The surface this binder covers is a stretch of beta strands with a short helical segment beside it, where leucines, valines and a methionine lie among polar side chains. It belongs to a catechol 2,3-dioxygenase-like lactoylglutathione lyase family enzyme from Ktedonobacterales.

Target sequence: MSCALSTPLSCPHLRFLEDTMQLNHLNLCVSNVPEACSFFQRCFDLHLLQQHKKALAVLSDEHCFTLVLMNPQALQQEMRPYPDGFHIGFLLDTPEQVEQTYQRLVAEGVQFLHEPRKIRKSYGFYFTALDDILFEVSCPLSLQATAPQESA

Starting minibinder, 71 residues: PSEVLKRVKGLRPLFLLVAKQIVAIEVQEAGDEEFASKNYLDYTDEDVAEILEKYVSPEEIEEIFAVDERQ

Backbone model:
């Protein structure tokens, strides 16, 4: 998949800003690069672009965002615990996609904080994986004036 | 200037950073005290090219540059 053909993202509520800044990459420290690389590929369909031994991998999503995975021990640095507030979020379009992702992660043996549920204006769930990194998977919910809610 | 150096000078900033990380890993594995004493973020294009030529196979050198071209 070539990211060179991607149209730049345009966020509607930011379209009045003249700047076109894009957060386009992140270097994520992990203690086991092959495991993390496999996790992101199998669970979130990221594409492997490059590997260097077991120390570094470069992945990309469908939006030209680049995720670099690196083991700090390869540079003689200590792998430190992530603080509780650190997390990575994946945004999906629909509750069905959220549920499908949940079931994929269940099949991978992931441990969850809770099943997918409504959280404010979103539908989603949280889990931890890899080096105790917190992940969020969610989609927005429409705020439509619609028929009364169905009862259980 | 060497062929490798010309290609290092052509890397976009993201992939130059990745190349610096790769050569820093190789410096640590080789025990190269000269380069290991320097912060890899401060490697010059010349440093990166020298370390690539010294410690990285020609096949992997090509892959490093091909990734930038694919993106």
């Amino acid at each position: 998949m070539s990211c060179a053909l991607s149209t730049p993202l345009s966020c509607p509520h930011l379209r009045f800003l003249e700047d076109t800044m894009q957060l386009n990459h992140l270097n994520l420290c992990v203690s086991n690069v092959p495991e993390a690389c496999s996790f992101f590929q199998r669970c979130f369909d990221l594409h492997l672009l490059q590997q260097h031994k077991k120390a570094l991998a470069v992945l990309s999503d469908e939006h030209c965002f680049t995720l670099v995975l690196m083991n700090p021990q390869a540079l003689q640095q200590e792998m430190r615990p992530y603080p509780d507030g650190f997390h990575i979020g994946f945004l999906l379009d629909t509750p069905e996609q959220v549920e499908q992702t949940y079931q994929r992660l269940v099949a991978e043996g992931v441990q969850f904080l809770h099943e997918p549920r409504k959280i404010r204006k979103s539908y989603g769930f949280y889990f931890t994986a890899l080096d105790d990194i917190l992940f969020e998977v969610s989609c927005p919910l429409s705020l439509q004036a619609t028929a009364p809610q169905e009862s259980a | 200037p060497s062929e490798v150096l010309k290609r290092v000078k052509g890397l976009r900033p993201l992939f130059l950073l990745v190349a610096k990380q790769i050569v820093a890993i190789e410096v640590q594995e080789a025990g190269d005290e000269e380069f290991a004493s320097k912060n890899y973020l401060d490697y010059t294009d010349e440093d990166v090219a020298e370390i690539l030529e010294k410690y990285v196979s020609p096949e992997e050198i090509e892959e490093i540059f091909a990734v930038d071209e694919r993106q």

The binder's second helix runs from target H25 and T66, past L56 and H52, to K53 and L75, while its fifth helix and tail meet target L49 and Q50. All structures here are computed, and effects on binding are estimated from them rather than measured. Each design mutates the reference, the best binder so far.

What happens with A to W at position 24 and Q to R at position 71? Binding is predicted to weaken sharply. The tryptophan reaches target L75 and Q76, but binder Q28 loses L75. The terminal arginine leaves target L49 for hydrogen bonds to C64 and T66. The new contacts apparently fail to repay those displaced.

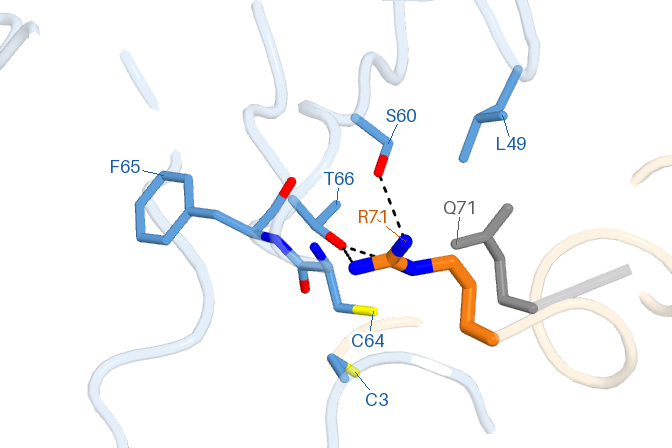
Q to R at position 71, with the old side chain gray, the new one orange and target residues, including L49, C64 and T66, blue. In every panel, a dashed line is a polar contact in that particular model; the text counts only contacts that most of the models share.

How about E to L at position 26 and E to K at position 29? This pair is predicted to weaken binding greatly, and the binder cannot be placed reliably. Both second-helix glutamates form salt bridges with target K53 in the reference, so removing them and adding a positive charge probably turns attraction into repulsion.

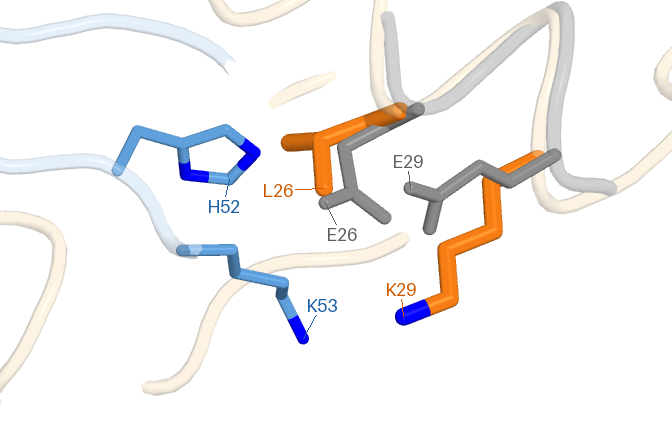
E to L at position 26 and E to K at position 29, by target H52 and K53.

Does shortening matter, with Q to N at position 21 and E to D at positions 26 and 60? Predicted binding hardly changes. Positions 21 and 60 lose hydrogen bonds to target N27 and H52 respectively, suggesting these are dispensable. Binder D26, still acidic, keeps its bonds to target H52 and K53.

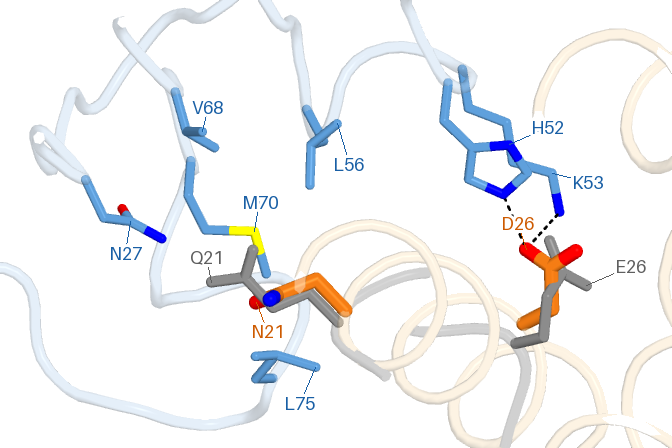
Q to N at position 21 and E to D at position 26, near target N27, H52 and K53.

What follows from L to M at position 14, I to L at position 22 and Q to D at position 71? Together they are predicted to weaken binding. The hydrophobic replacements keep their partners, whereas binder D71 and R70 both let go of target L49, making the tail a plausible cause.

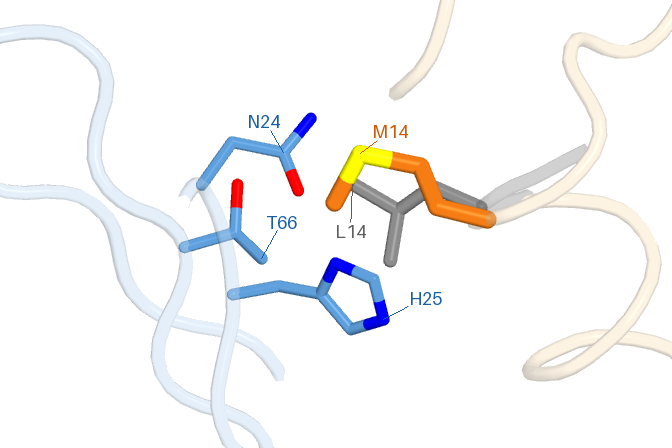
L to M at position 14, beside target H25 and T66.

Where do A to M at position 24 and E to L at position 26 lead? Binding is expected to weaken severely, with no dependable bound arrangement. Leucine cannot reproduce the glutamate's bonds to target H52 and K53. Both designs carrying it fare alike, which implicates it without isolating it.

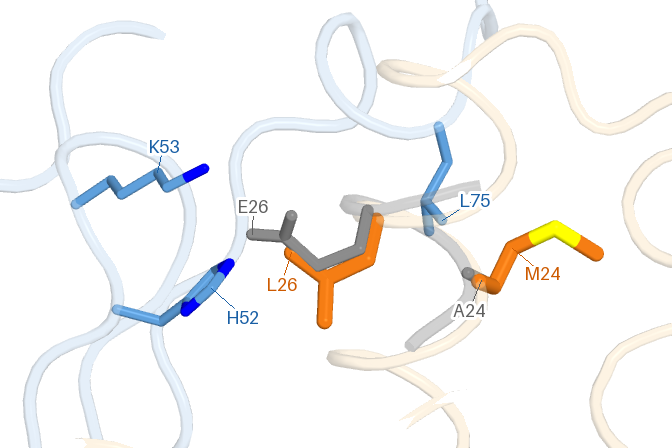
A to M at position 24 and E to L at position 26, with target H52, K53 and L75.

What of L to F at position 14 and Q to H at position 28, toward opposite ends of the second helix? They are predicted to strengthen binding, and this design becomes the reference. Phenylalanine keeps target H25 and T66 and adds the hydrophobic V58 and V68. Histidine retains target L75 and hydrogen-bonds to Q76. Either could supply the gain.

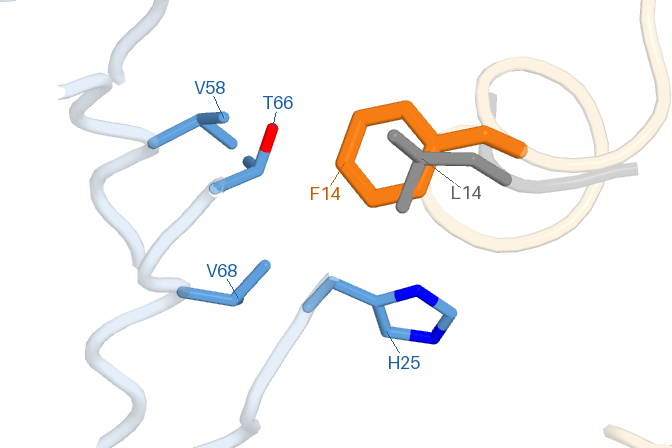
L to F at position 14, among target H25, V58, T66 and V68.

How does the fifth helix take V to K at position 67 and D to M at position 68? Predicted binding strengthens, and both mutations carry forward. Lysine rests against target Q50 as valine does, and methionine joins it where aspartate has no lasting contact. Longer side chains may cover that glutamine better.

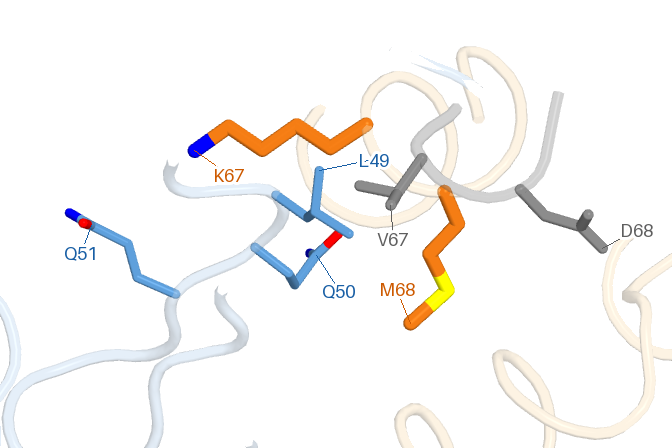
V to K at position 67 and D to M at position 68, near target L49, Q50 and Q51.

What comes of F to L at position 14, F to Q at position 15 and Q to M at position 21? The trio is predicted to strengthen binding and gives a new reference. Position 14 gives up its extra contacts, and position 15 stays off the interface. Methionine trades a hydrogen bond with target N27 for packing against V68, alongside L56 and M70. That hydrophobic match may explain the gain, though binder Q71 also acquires hydrogen bonds to target L49 and Q50.

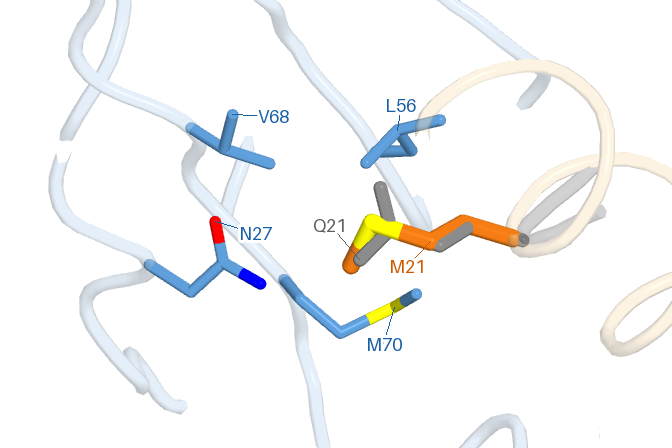
Q to M at position 21, with target N27, L56, V68 and M70.

And A to L at position 24, I to W at position 25 and E to D at position 63? These are predicted to weaken binding considerably. Isoleucine sits among target H52, A55, L56 and M70; tryptophan keeps only A55 and turns to K54 and A74, suggesting it is too bulky. The new leucine meets target L75 as binder H28 loses it, and position 63 remains unengaged.

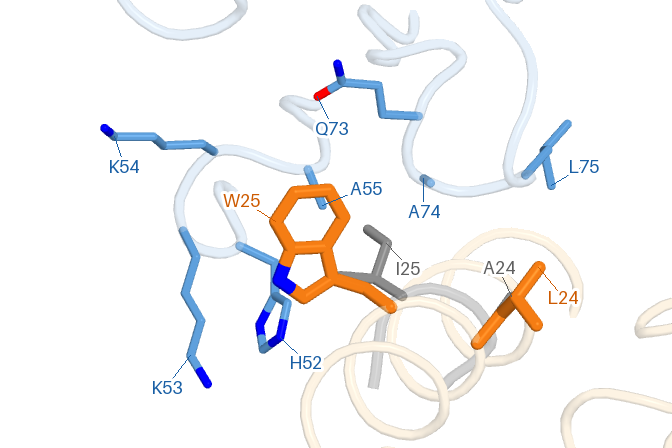
A to L at position 24 and I to W at position 25, near target A55, A74 and L75.

What do E to K at position 60 and Q to L at position 71 do? They leave predicted binding about level, so the reference stands. Position 60 only grazes the target with either charge. Leucine loses the tail's hydrogen bonds but still lies against target L49, now joined by binder R70, which may compensate.

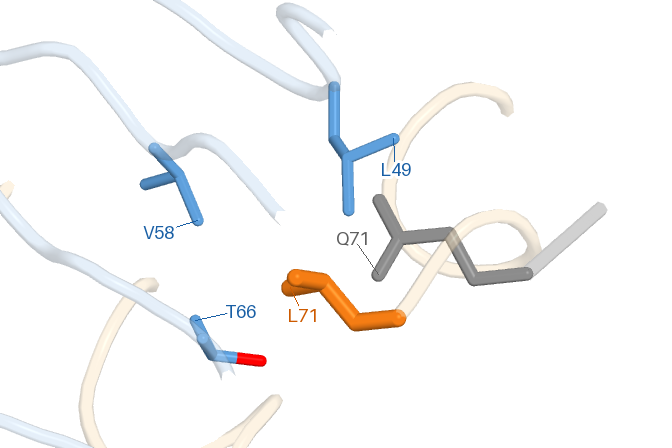
Q to L at position 71, with the old binder overlaid on the new pose, near target L49, V58 and T66.

What is the effect of R to L at position 12, L to P at position 14 and E to D at position 26? Modelled binding weakens. Loop position 12 has no stable contact either way, and aspartate preserves the bonds to target H52 and K53. Proline, which loses target H25 and T66 and can disturb a helix, is the likeliest cause.

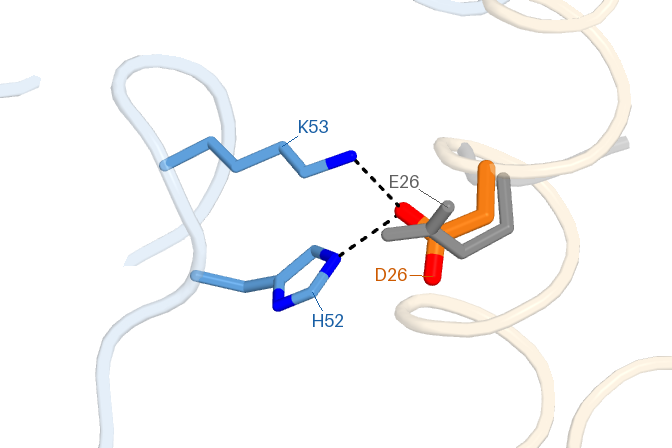
E to D at position 26, beside target H52 and K53.

How do I to S at position 22 and H to F at position 28 fare? They are predicted to weaken binding markedly. Small, polar serine keeps target H52 but loses L56, and phenylalanine cannot make histidine's hydrogen bond to target Q76. Binder M21 and I25 also lose target M70, suggesting a looser central patch.

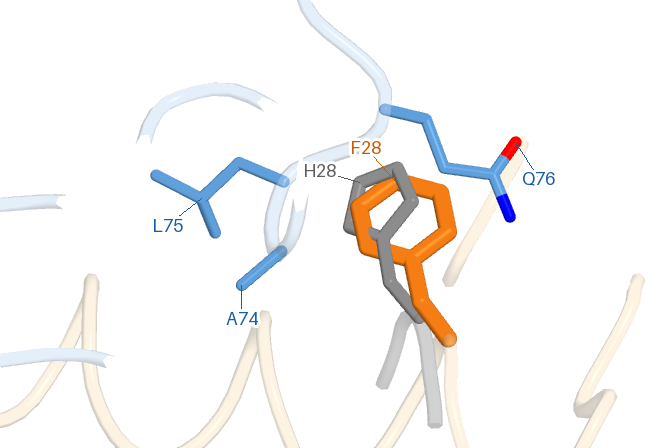
H to F at position 28, by target A74, L75 and Q76.

What about L to T at position 17 and I to Y at position 64? Binding is predicted to weaken. Threonine drops a glancing contact with target H25, and with tyrosine the fifth helix loses a backbone hydrogen bond to target Q50. Packing by binder I22 and I25 thins too, perhaps because the binder shifts.

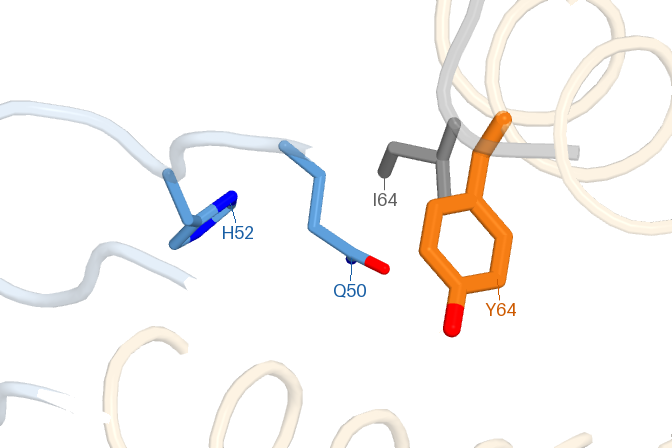
I to Y at position 64, near target Q50 and H52.

Do I to V at position 25 and Q to M at position 71 make a difference? Predicted binding stays much the same, and neither is kept. Valine holds target H52 and A55 but not L56 and M70. Methionine gives up the tail's hydrogen bonds while keeping target L49 and adding V58, so gains and losses may cancel.

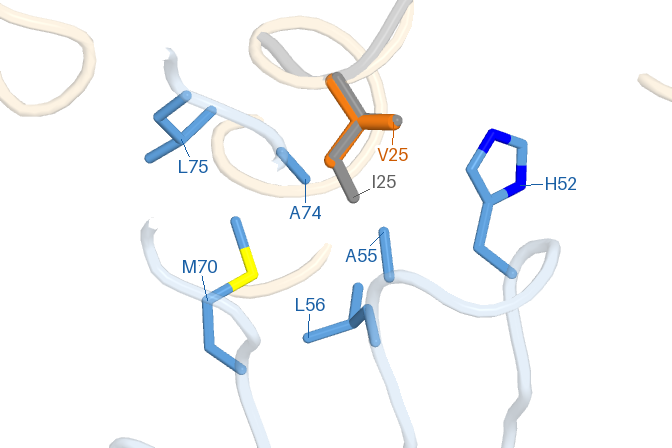
I to V at position 25, among target H52, A55, L56 and M70.

What results from I to W at position 22 and H to Y at position 28? Binding is expected to weaken substantially. Tryptophan retains target H52 and L56, even adding a backbone hydrogen bond, but binder M21, I25 and I64 lose contacts, possibly through crowding. Tyrosine lies against target L75 and Q76 without histidine's hydrogen bond.

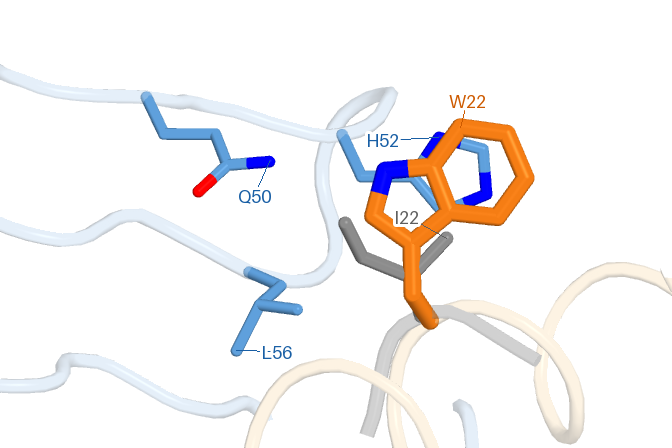
I to W at position 22, with target Q50, H52 and L56.

How does the binder respond to L to Q at position 17 and I to A at position 25? The mutations are predicted to weaken binding. Position 17 still only brushes target H25, while alanine seems too short to replace isoleucine's packing against target H52, L56 and M70.

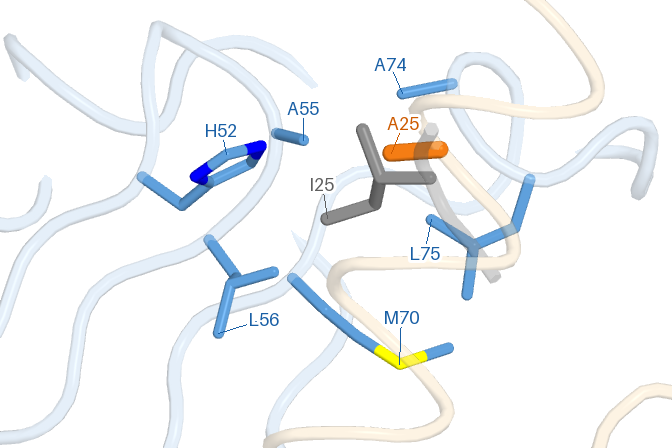
I to A at position 25, near target H52, A55, L56 and M70.

The best design is therefore the reference carrying Q15, M21, H28, K67 and M68, with leucine restored at position 14. Its interface is modelled with confidence, and it is predicted to bind far more strongly than the start.

Final sequence: PSEVLKRVKGLRPLQLLVAKMIVAIEVHEAGDEEFASKNYLDYTDEDVAEILEKYVSPEEIEEIFAKMERQ

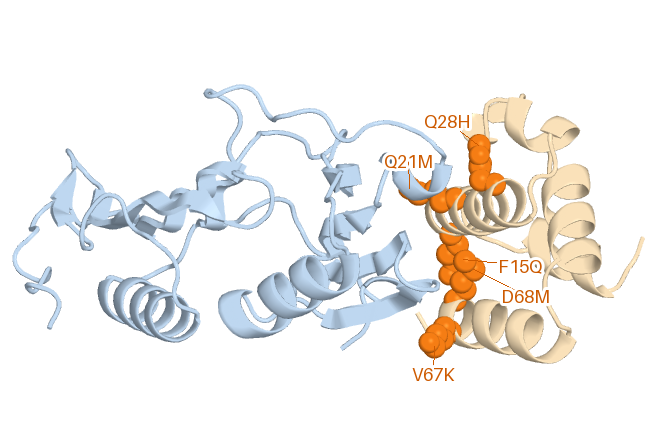
The whole final complex, with the target pale blue, the binder pale orange and side chains that differ from the start as orange spheres.

What, then, does this target want? The predictions favor a helix of medium-sized hydrophobic side chains, binder L14, V18, M21, I22 and I25, laid across the strands. Beside them they favor acids at positions 26 and 29 facing target K53, with either E or D serving at 26, and a histidine at 28 that can hydrogen-bond to target Q76. Binder I64, K67 and M68 cover target Q50, and an uncharged residue at 71 holds target L49.

Because the mutations come in groups, the warnings are inferences: avoid losing the acid at 26, proline at 14, very small or very bulky residues at 22 and 25, larger residues at 24, F or Y at 28, and a charge at 71.